Swaps in an antibody Fv against an archaeal TRASH domain protein

The target was a TRASH domain-containing protein from Archaea: MRSITISWLGWREVDSLRVPEKGCALCEATWGDYWEDVEGQRMFFCCDICAVEFKNMIREIKDQTGWNIIDEIKMTGDYRGRDCIALRNSEKYHFFIRFGSRGQIEAFMAKIG

The starting Fv, with its heavy and light chains each numbered sequentially, was: VH: QVQLVQSGAEVKKPGASVKVSCKASGYTFVTIYIHWVRQAPGQGLEWMGYINLNNGRTKYNEKFKGKATMTSDTSASTAYMELSSLRSDDTAVYYCARGLTLFSPMDYWGQGTTVTVSS VL: DIVMTQSPSTLSASVGDRVTITCKASQSIHSYLAWYQQKPGKAPKLLISDADTLQSGVPSRFSGSGSGTEFTLTISSLQPDDFATYFCQQSFSGASTFGQGTKLEIK

Predicted starting complex, target first:
Amino acid sequence: MRSITISWLGWREVDSLRVPEKGCALCEATWGDYWEDVEGQRMFFCCDICAVEFKNMIREIKDQTGWNIIDEIKMTGDYRGRDCIALRNSEKYHFFIRFGSRGQIEAFMAKIG
Amino acid sequence: QVQLVQSGAEVKKPGASVKVSCKASGYTFVTIYIHWVRQAPGQGLEWMGYINLNNGRTKYNEKFKGKATMTSDTSASTAYMELSSLRSDDTAVYYCARGLTLFSPMDYWGQGTTVTVSS
Amino acid sequence: DIVMTQSPSTLSASVGDRVTITCKASQSIHSYLAWYQQKPGKAPKLLISDADTLQSGVPSRFSGSGSGTEFTLTISSLQPDDFATYFCQQSFSGASTFGQGTKLEIK
Repeated sequence: MRSITISWLGWREVDSLRVPEKGCALCEATWGDYWEDVEGQRMFFCCDICAVEFKNMIREIKDQTGWNIIDEIKMTGDYRGRDCIALRNSEKYHFFIRFGSRGQIEAFMAKIG
Repeated sequence: QVQLVQSGAEVKKPGASVKVSCKASGYTFVTIYIHWVRQAPGQGLEWMGYINLNNGRTKYNEKFKGKATMTSDTSASTAYMELSSLRSDDTAVYYCARGLTLFSPMDYWGQGTTVTVSS
Repeated sequence: DIVMTQSPSTLSASVGDRVTITCKASQSIHSYLAWYQQKPGKAPKLLISDADTLQSGVPSRFSGSGSGTEFTLTISSLQPDDFATYFCQQSFSGASTFGQGTKLEIK
């Protein structure tokens, strides 16, 4: 089980000339060269599709919670299913997400707890 | 088997209101968006909005704000759409349809509810 | 709002013909494009999701293609069951929009 944490707490410059060791923010691929600002943070993606789908995940979280800002997302699992926790201040939102073969969100489900 | 079953046909006079129900079944532990889609006689499909069946949050097509009100009963897995101040041009078939995410297509549809508004 | 424009509005064809229906988006919707078939008196049926992904139980003579702003639905050899109205739909914006429909009629 792989675990990914993405944090928006504290802005910092990133070296966008280097692929991060953790790779693409969505699929963890270490190839590609697509960078995009997401929620005020410069983030690496292997391609534009992963960037779009990551932003779609953000939009779904915001629709489910009513939050305007997300501080952190913790994801465990792989493309076939991830158990996730989104954080805002002291609030937690637990959800499951699964991505399809074209990167599209196939399932998004709030979890109790 | 995912199923969406809608309430029966309605005949109304101008100025009345109508409430259409859409009961979803055959799934567990997934996010469910119920979309409402209008089809006037001989016309195409027109998206009216959605309701998130899990939390009751809504989004409306601007054209139908003030005309349509979407609500839900999450414990009964049922979405409702109320149309107010009916006019003859509200005569249409009204469908509910399921989306799994904000961005998914509508993979299952209700049978449709015919609403006829005549004086 | 993203406007979806279908062409043609009506198409006359014979059994066995190859038929192509086009859908154009007013701005990029990436691959968030679906095709539906509707027969008189029935609810629409999802044929293709994500521009080119055939739904379970849909005959292989149906295919979809495109990305960005231009998309096509192709029926490779038209069958009697295929005479219906076809709609495209974008789901990228969260505020879904349909094309105006293409009625496929027997010639």

Every structure and outcome here came from computation, and no affinity was measured.

Step 1. Heavy T31→S and heavy T101→M together underperformed the starting design in silico. Heavy T31, in CDR-H1, had rested against target Q64, while heavy T101, in CDR-H3, had only grazed target E60 and F108. With a methyl group gone from the first site and a longer side chain at the second, the model could no longer place the antibody reliably. Either swap could have been responsible, and the starting design remained the incumbent.

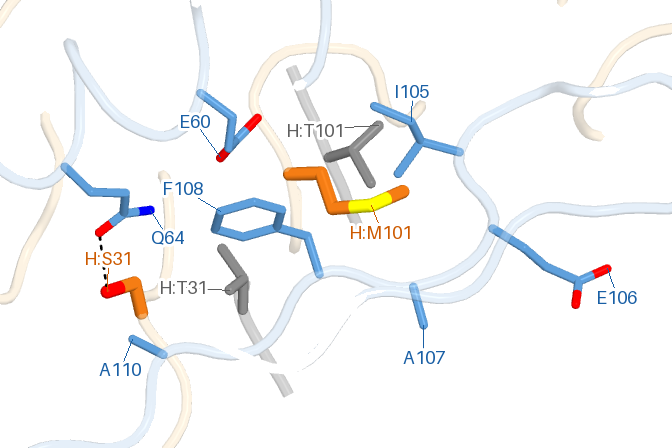
Heavy T31→S and T101→M are shown near target E60, Q64 and F108, with old side chains in gray, new ones in orange and target residues in blue. Only one of the repeated predictions is pictured each time, with dashes for its possible hydrogen bonds; the description keeps to bonds found in a majority of the models.

Step 2. Heavy Y33→H, light Y32→K and light A95→P were predicted to boost binding greatly, and this design became the incumbent. In CDR-H1, the histidine kept the tyrosine's hydrogen bonds to target E60 and D63 but gave up the bond to Q64. In CDR-L1, the lysine turned a hydrogen bond with target E53 into a salt bridge and lay against target V52. Lysine plausibly suited that spot, offering a charged tip to the acid and a hydrocarbon stem to the valine. Light position 95 made no lasting contact before or after. Elsewhere, heavy T31 settled against target F108, and light H30 gained a hydrogen bond to target D48. The swaps came together, so the credit belonged to the set.

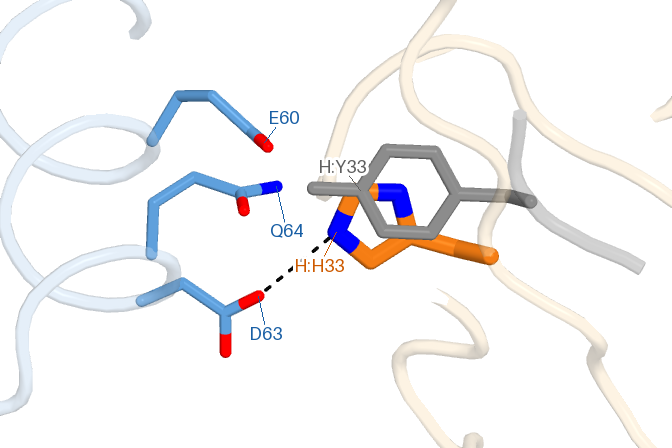
Heavy Y33→H is shown with target E60, D63 and Q64.

Step 3. With heavy N54→D, in CDR-H2, the design was expected to be a weaker binder than the incumbent. The asparagine had brushed target Q64, and the aspartate found no steady partner. Heavy T31 also lost its packing against target F108, and heavy H33 its hydrogen bond to target E60. An added negative charge may have been unwelcome near a helix that already carried E60 and D63.

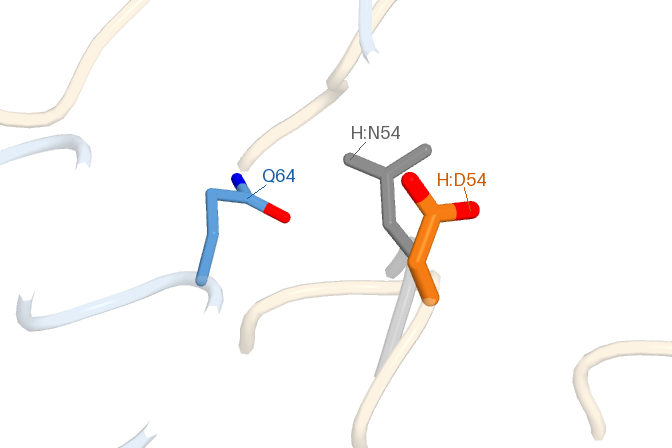
Heavy N54→D is shown beside target Q64.

Step 4. Pairing heavy L102→F with light F92→V made the antibody far less likely to bind, by the model. The new phenylalanine in CDR-H3 touched target R59 and D63, but the leucine's backbone hydrogen bond to target E60 was gone. In CDR-L3, valine kept the backbone bond to target R59 yet no longer reached V52. Heavy T31 also lost its backbone pairing with target F108. Extra bulk in one loop and less in the other may have shifted the whole fit.

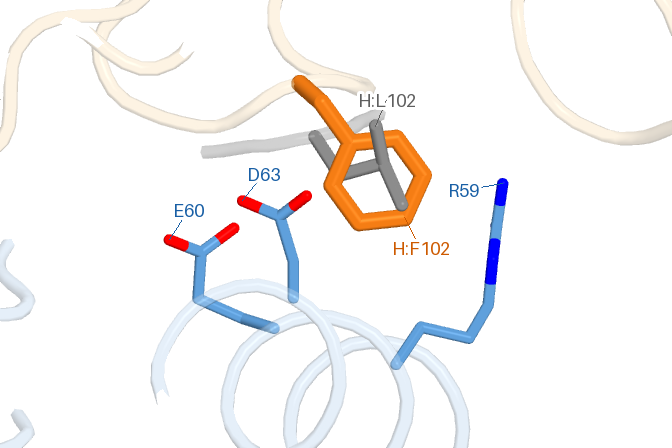
Heavy L102→F appears with target R59, E60 and D63.

Step 5. Heavy T31→K and heavy T101→R were predicted to be severely damaging. In the incumbent, both threonines lay against target F108, with heavy T31 also bonding to its backbone and heavy T101 touching target E60. The variant had no dependable docking arrangement. Positive charges might have seemed a match for the nearby acids, but these long side chains probably lacked room where the threonines had fitted.

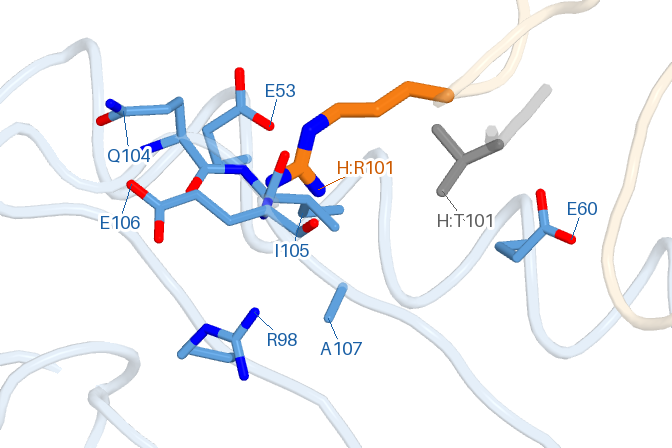
Heavy T101→R is laid onto the earlier design's pose, among target residues including E53, E60 and I105.

Step 6. The combination of heavy H33→Y, heavy F103→Y and light K32→Y underperformed badly in silico. It restored the starting tyrosines at heavy 33 and light 32, removing the charge that had paired with target E53. It also added a hydroxyl to the CDR-H3 ring that had leaned on target N56 and R59. The modelled complex was too uncertain to show which change mattered most.

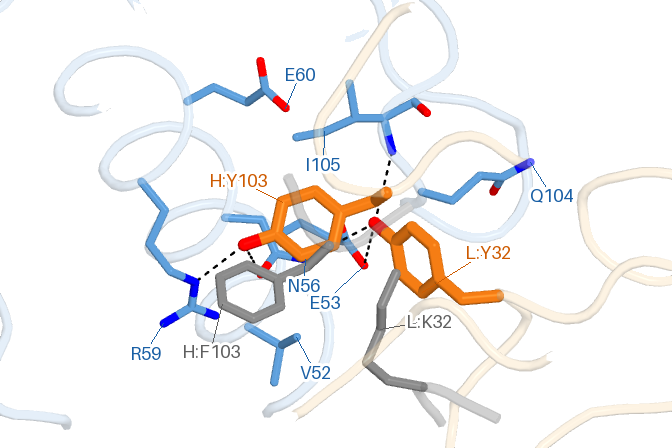
Heavy F103→Y and light K32→Y are shown near target V52, E53, N56 and R59.

Step 7. Heavy V30→T, heavy H33→Y and light F92→Y were predicted to diminish binding. Heavy position 30 still touched target M109, and light position 92 kept its contacts with target V52 and R59. The tyrosine at heavy 33 bonded to target E60, D63 and Q64 and added packing that the histidine had lacked. The contacts therefore did not explain the decline, a reminder that a busier interface need not be a better one.

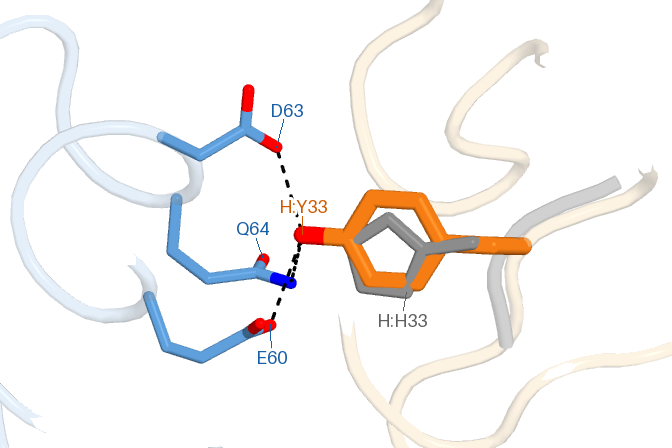
Heavy H33→Y is drawn with target E60, D63 and Q64.

Step 8. A design carrying heavy T101→D and light F92→P was expected to be a much weaker binder. The threonine had sat against target E60 and F108, so aspartate there risked setting acid against acid. Proline removed the ring that had covered target V52 and constrained a backbone that had bonded to target R59. Both explanations remained inferences, because no trustworthy complex emerged.

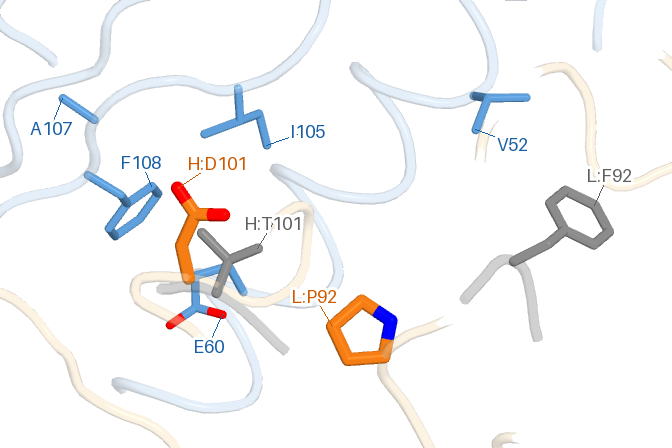
Heavy T101→D and light F92→P are overlaid on the earlier design's pose, near target V52, E60 and F108.

Step 9. Heavy V30→W, heavy H33→K and heavy F103→L left the antibody less likely to bind, by the model. Tryptophan met target M109 as valine had, and lysine replaced the histidine's hydrogen bonds with salt bridges to target E60 and D63. Leucine, however, kept target R59 while losing N56, and heavy T31 no longer nestled against target F108. The new charge pairs apparently did not make up for what the set had cost.

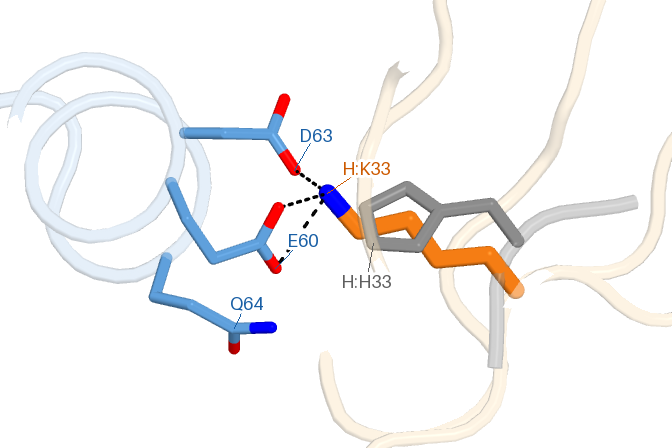
Heavy H33→K is shown alongside target E60, D63 and Q64.

Step 10. Heavy F103→R with light K32→Y was predicted to diminish binding sharply. The first swap put a positive side chain where a ring had met target N56 and R59. The second removed the lysine that had bridged to target E53. The model settled on no convincing placement, and this step alone could not separate the two effects.

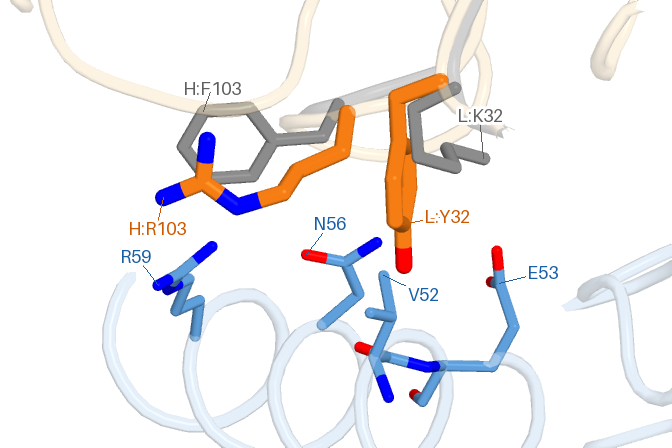
Light K32→Y and heavy F103→R are laid onto the earlier design's pose, with target V52, E53, N56 and R59.

Step 11. Together, heavy N54→Y and light K32→N underperformed the incumbent by a wide margin in silico. A bulky ring replaced an asparagine that had only skimmed target Q64, and a short, neutral amide replaced the lysine serving target V52 and E53. The new contacts could not be read with confidence. As in steps 6 and 10, losing light K32 accompanied a large decline, though again alongside another change.

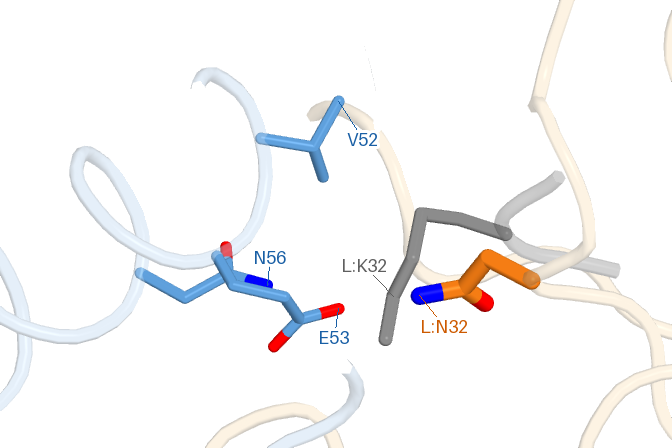
Light K32→N appears with target V52, E53 and N56.

Step 12. Heavy F103→R on its own was predicted to be advantageous, and it was carried forward in a new incumbent. The arginine stayed against target N56 but brought its charge close to target R59, which would ordinarily be unfavorable. The benefit may have arisen elsewhere, since heavy F29 now reached target I112 and heavy T101 reached target I105. This result also clarified step 10: that design differed from this one only by light K32→Y, which tied its large decline to replacing the lysine.

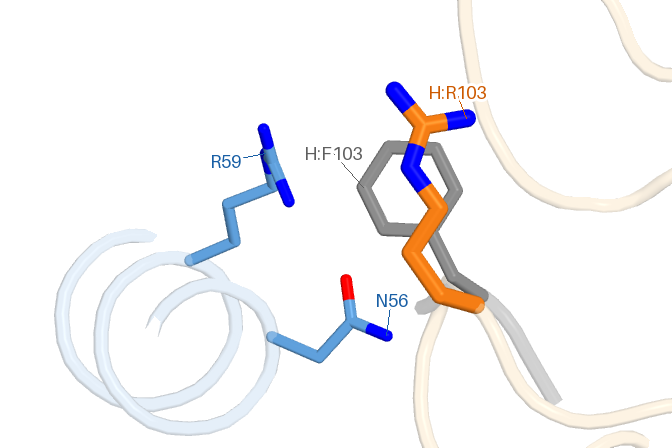
Heavy F103→R is shown with target N56 and R59.

Step 13. Heavy N52→Q and light T53→D made binding far less likely, by the model. Heavy N52, in CDR-H2, had hydrogen-bonded to target D63, and glutamine's extra methylene may have spoiled that geometry. Light T53 had made only glancing contact with target Q104, but aspartate added another acid to an already acidic CDR-L2. Without a reliable structure, neither explanation could be confirmed.

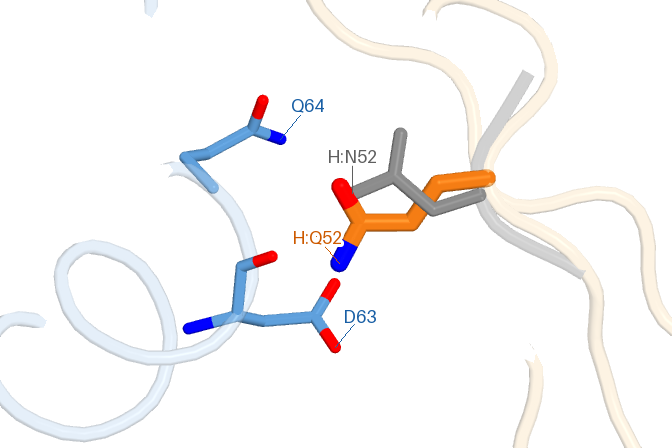
Heavy N52→Q is superimposed on the earlier design's pose, beside target D63 and Q64.

Step 14. The single swap heavy R103→S was predicted to be tolerated, with about the same outcome, so the incumbent kept its arginine. Serine still touched target N56 and removed the like-charge approach to target R59, while heavy F29 lost contact with target I112. Those effects may have cancelled. Neither a long side chain nor a positive charge seemed necessary here.

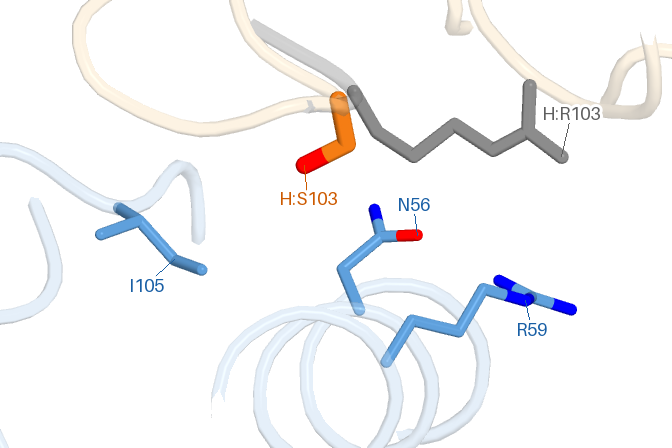
Heavy R103→S is drawn beside target N56 and R59.

Step 15. With heavy R57→K, light D50→T and light D52→E, the design was expected to be a far weaker binder. Heavy R57 had hovered at the edge of target residues 63 to 66. Light D50 had touched target Q104 while sitting close to the like charge of E53, and light D52 had formed a salt bridge with target R102. Two swaps preserved charge and the other removed a possible repulsion, yet the model could not dock the variant with confidence. Side-chain reach and shape may have mattered as much as charge.

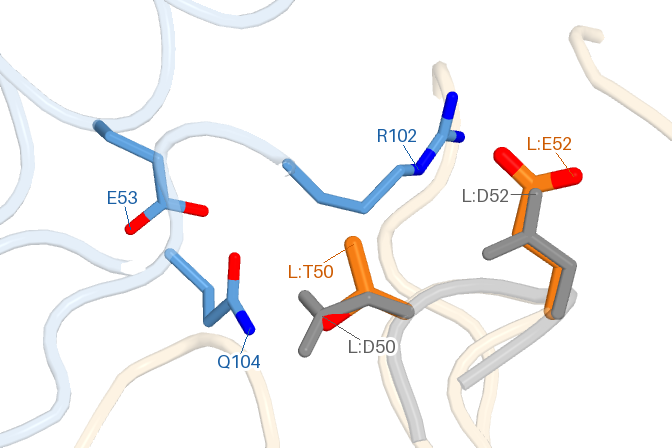
Light D50→T and D52→E are laid onto the earlier design's pose, with target E53, R102 and Q104.

Step 16. Heavy Y50→F, in CDR-H2, performed about level with the incumbent in silico and was not kept. Removing the hydroxyl ended a hydrogen bond to target D63 and left the ring scarcely in contact. Heavy H33 also lost its bond to target E60, while light K32 gained packing against target E53. The tyrosine's hydrogen bond thus appeared dispensable.

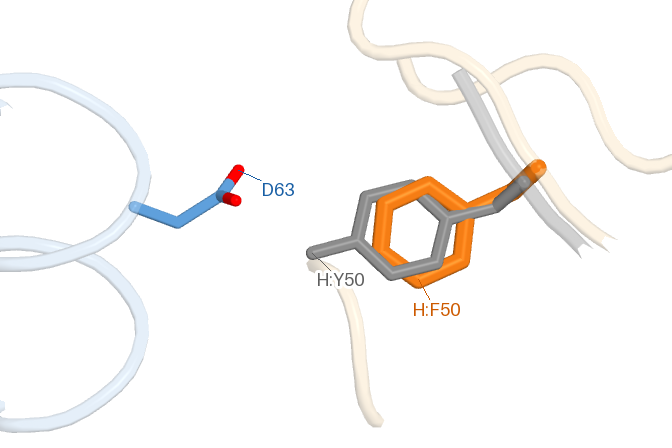
Heavy Y50→F is shown next to target D63.

Step 17. Heavy V30→T and heavy Y50→S gave a design expected to be a stronger binder, and it became the incumbent. Threonine kept the valine's contact with target M109, whereas serine gave up the tyrosine's hold on target D63. Heavy K59 now formed a salt bridge with that aspartate, and heavy T31 and H33 closed against target E60, although the histidine lost its bond to D63. Removing the ring may have let the lysine approach, but neither swap was tested alone.

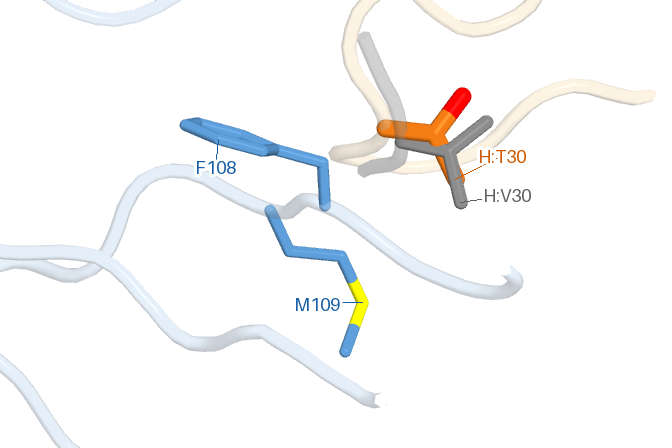
Heavy V30→T appears with target F108 and M109.

Step 18. Heavy H33→Y, heavy R57→I and heavy G99→T were predicted to be highly damaging. Tyrosine again made ample contact with target E60 and D63, but isoleucine lost the arginine's hydrogen bond to the backbone of D63. Heavy position 99 had no steady contact either way, so any effect there was probably on the shape of CDR-H3. Heavy N54 also lost its bond to target Q64, heavy T31 its packing against target E60, and heavy L102 its packing against target R59.

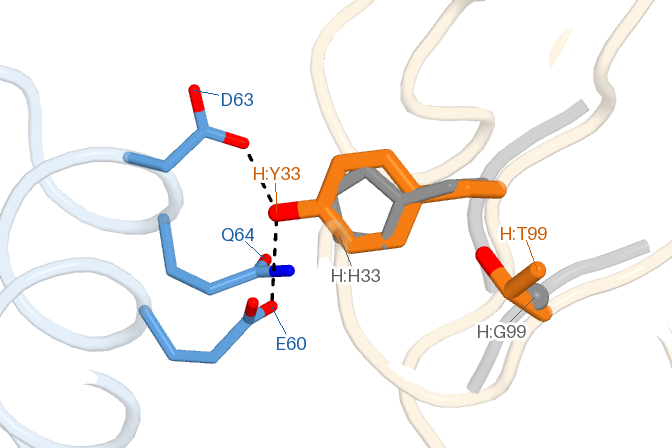
Heavy H33→Y and G99→T are shown with target E60, D63 and Q64.

The best design overall came from step 17. It carried heavy V30→T, Y33→H, Y50→S and F103→R, with light Y32→K and A95→P. Its interface was confidently modelled, and it far outperformed the starting design in silico.

Its sequence was: VH: QVQLVQSGAEVKKPGASVKVSCKASGYTFTTIHIHWVRQAPGQGLEWMGSINLNNGRTKYNEKFKGKATMTSDTSASTAYMELSSLRSDDTAVYYCARGLTLRSPMDYWGQGTTVTVSS VL: DIVMTQSPSTLSASVGDRVTITCKASQSIHSKLAWYQQKPGKAPKLLISDADTLQSGVPSRFSGSGSGTEFTLTISSLQPDDFATYFCQQSFSGPSTFGQGTKLEIK

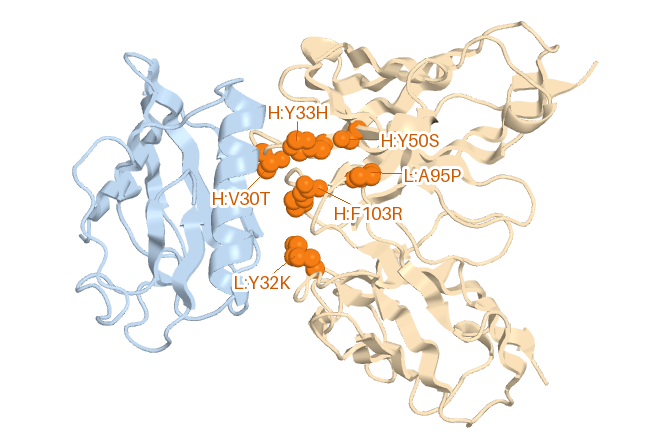
The whole final complex is shown with the target in pale blue, the binder in pale orange and the side chains that differ from the start as orange spheres.

So what did this target want from a binder? On the light chain, the predictions favored lysine at 32, lying across target V52 and pairing with E53. This was the best-supported preference, since every variant that replaced it fell far behind. The favored design also kept light H30 and F92 as rings against target V52, and light D52 as an acid opposite target R102.

On the heavy chain, the predictions favored compact polar residues facing target E60, D63 and Q64: histidine at 33 and asparagines at 52 and 54, supported by basic side chains at 57 and 59. Threonines at heavy 31 and 101 spanned that helix and the strand bearing target F108, while leucine at heavy 102 lay along the helix and bonded through its backbone. Aromatic rings were unnecessary at heavy 103, where arginine and serine fared alike, and at heavy 50, where the best design had serine.

The predictions argued against an acid at heavy 54 and, with less certainty because the swaps came in groups, against long or charged replacements for heavy T31 and T101, a return to tyrosine at heavy 33, or loss of the ring at light 92. Overall, they favored side chains sized to preserve their neighbors' contacts, and an extra hydrogen bond or salt bridge was no guarantee of a better design.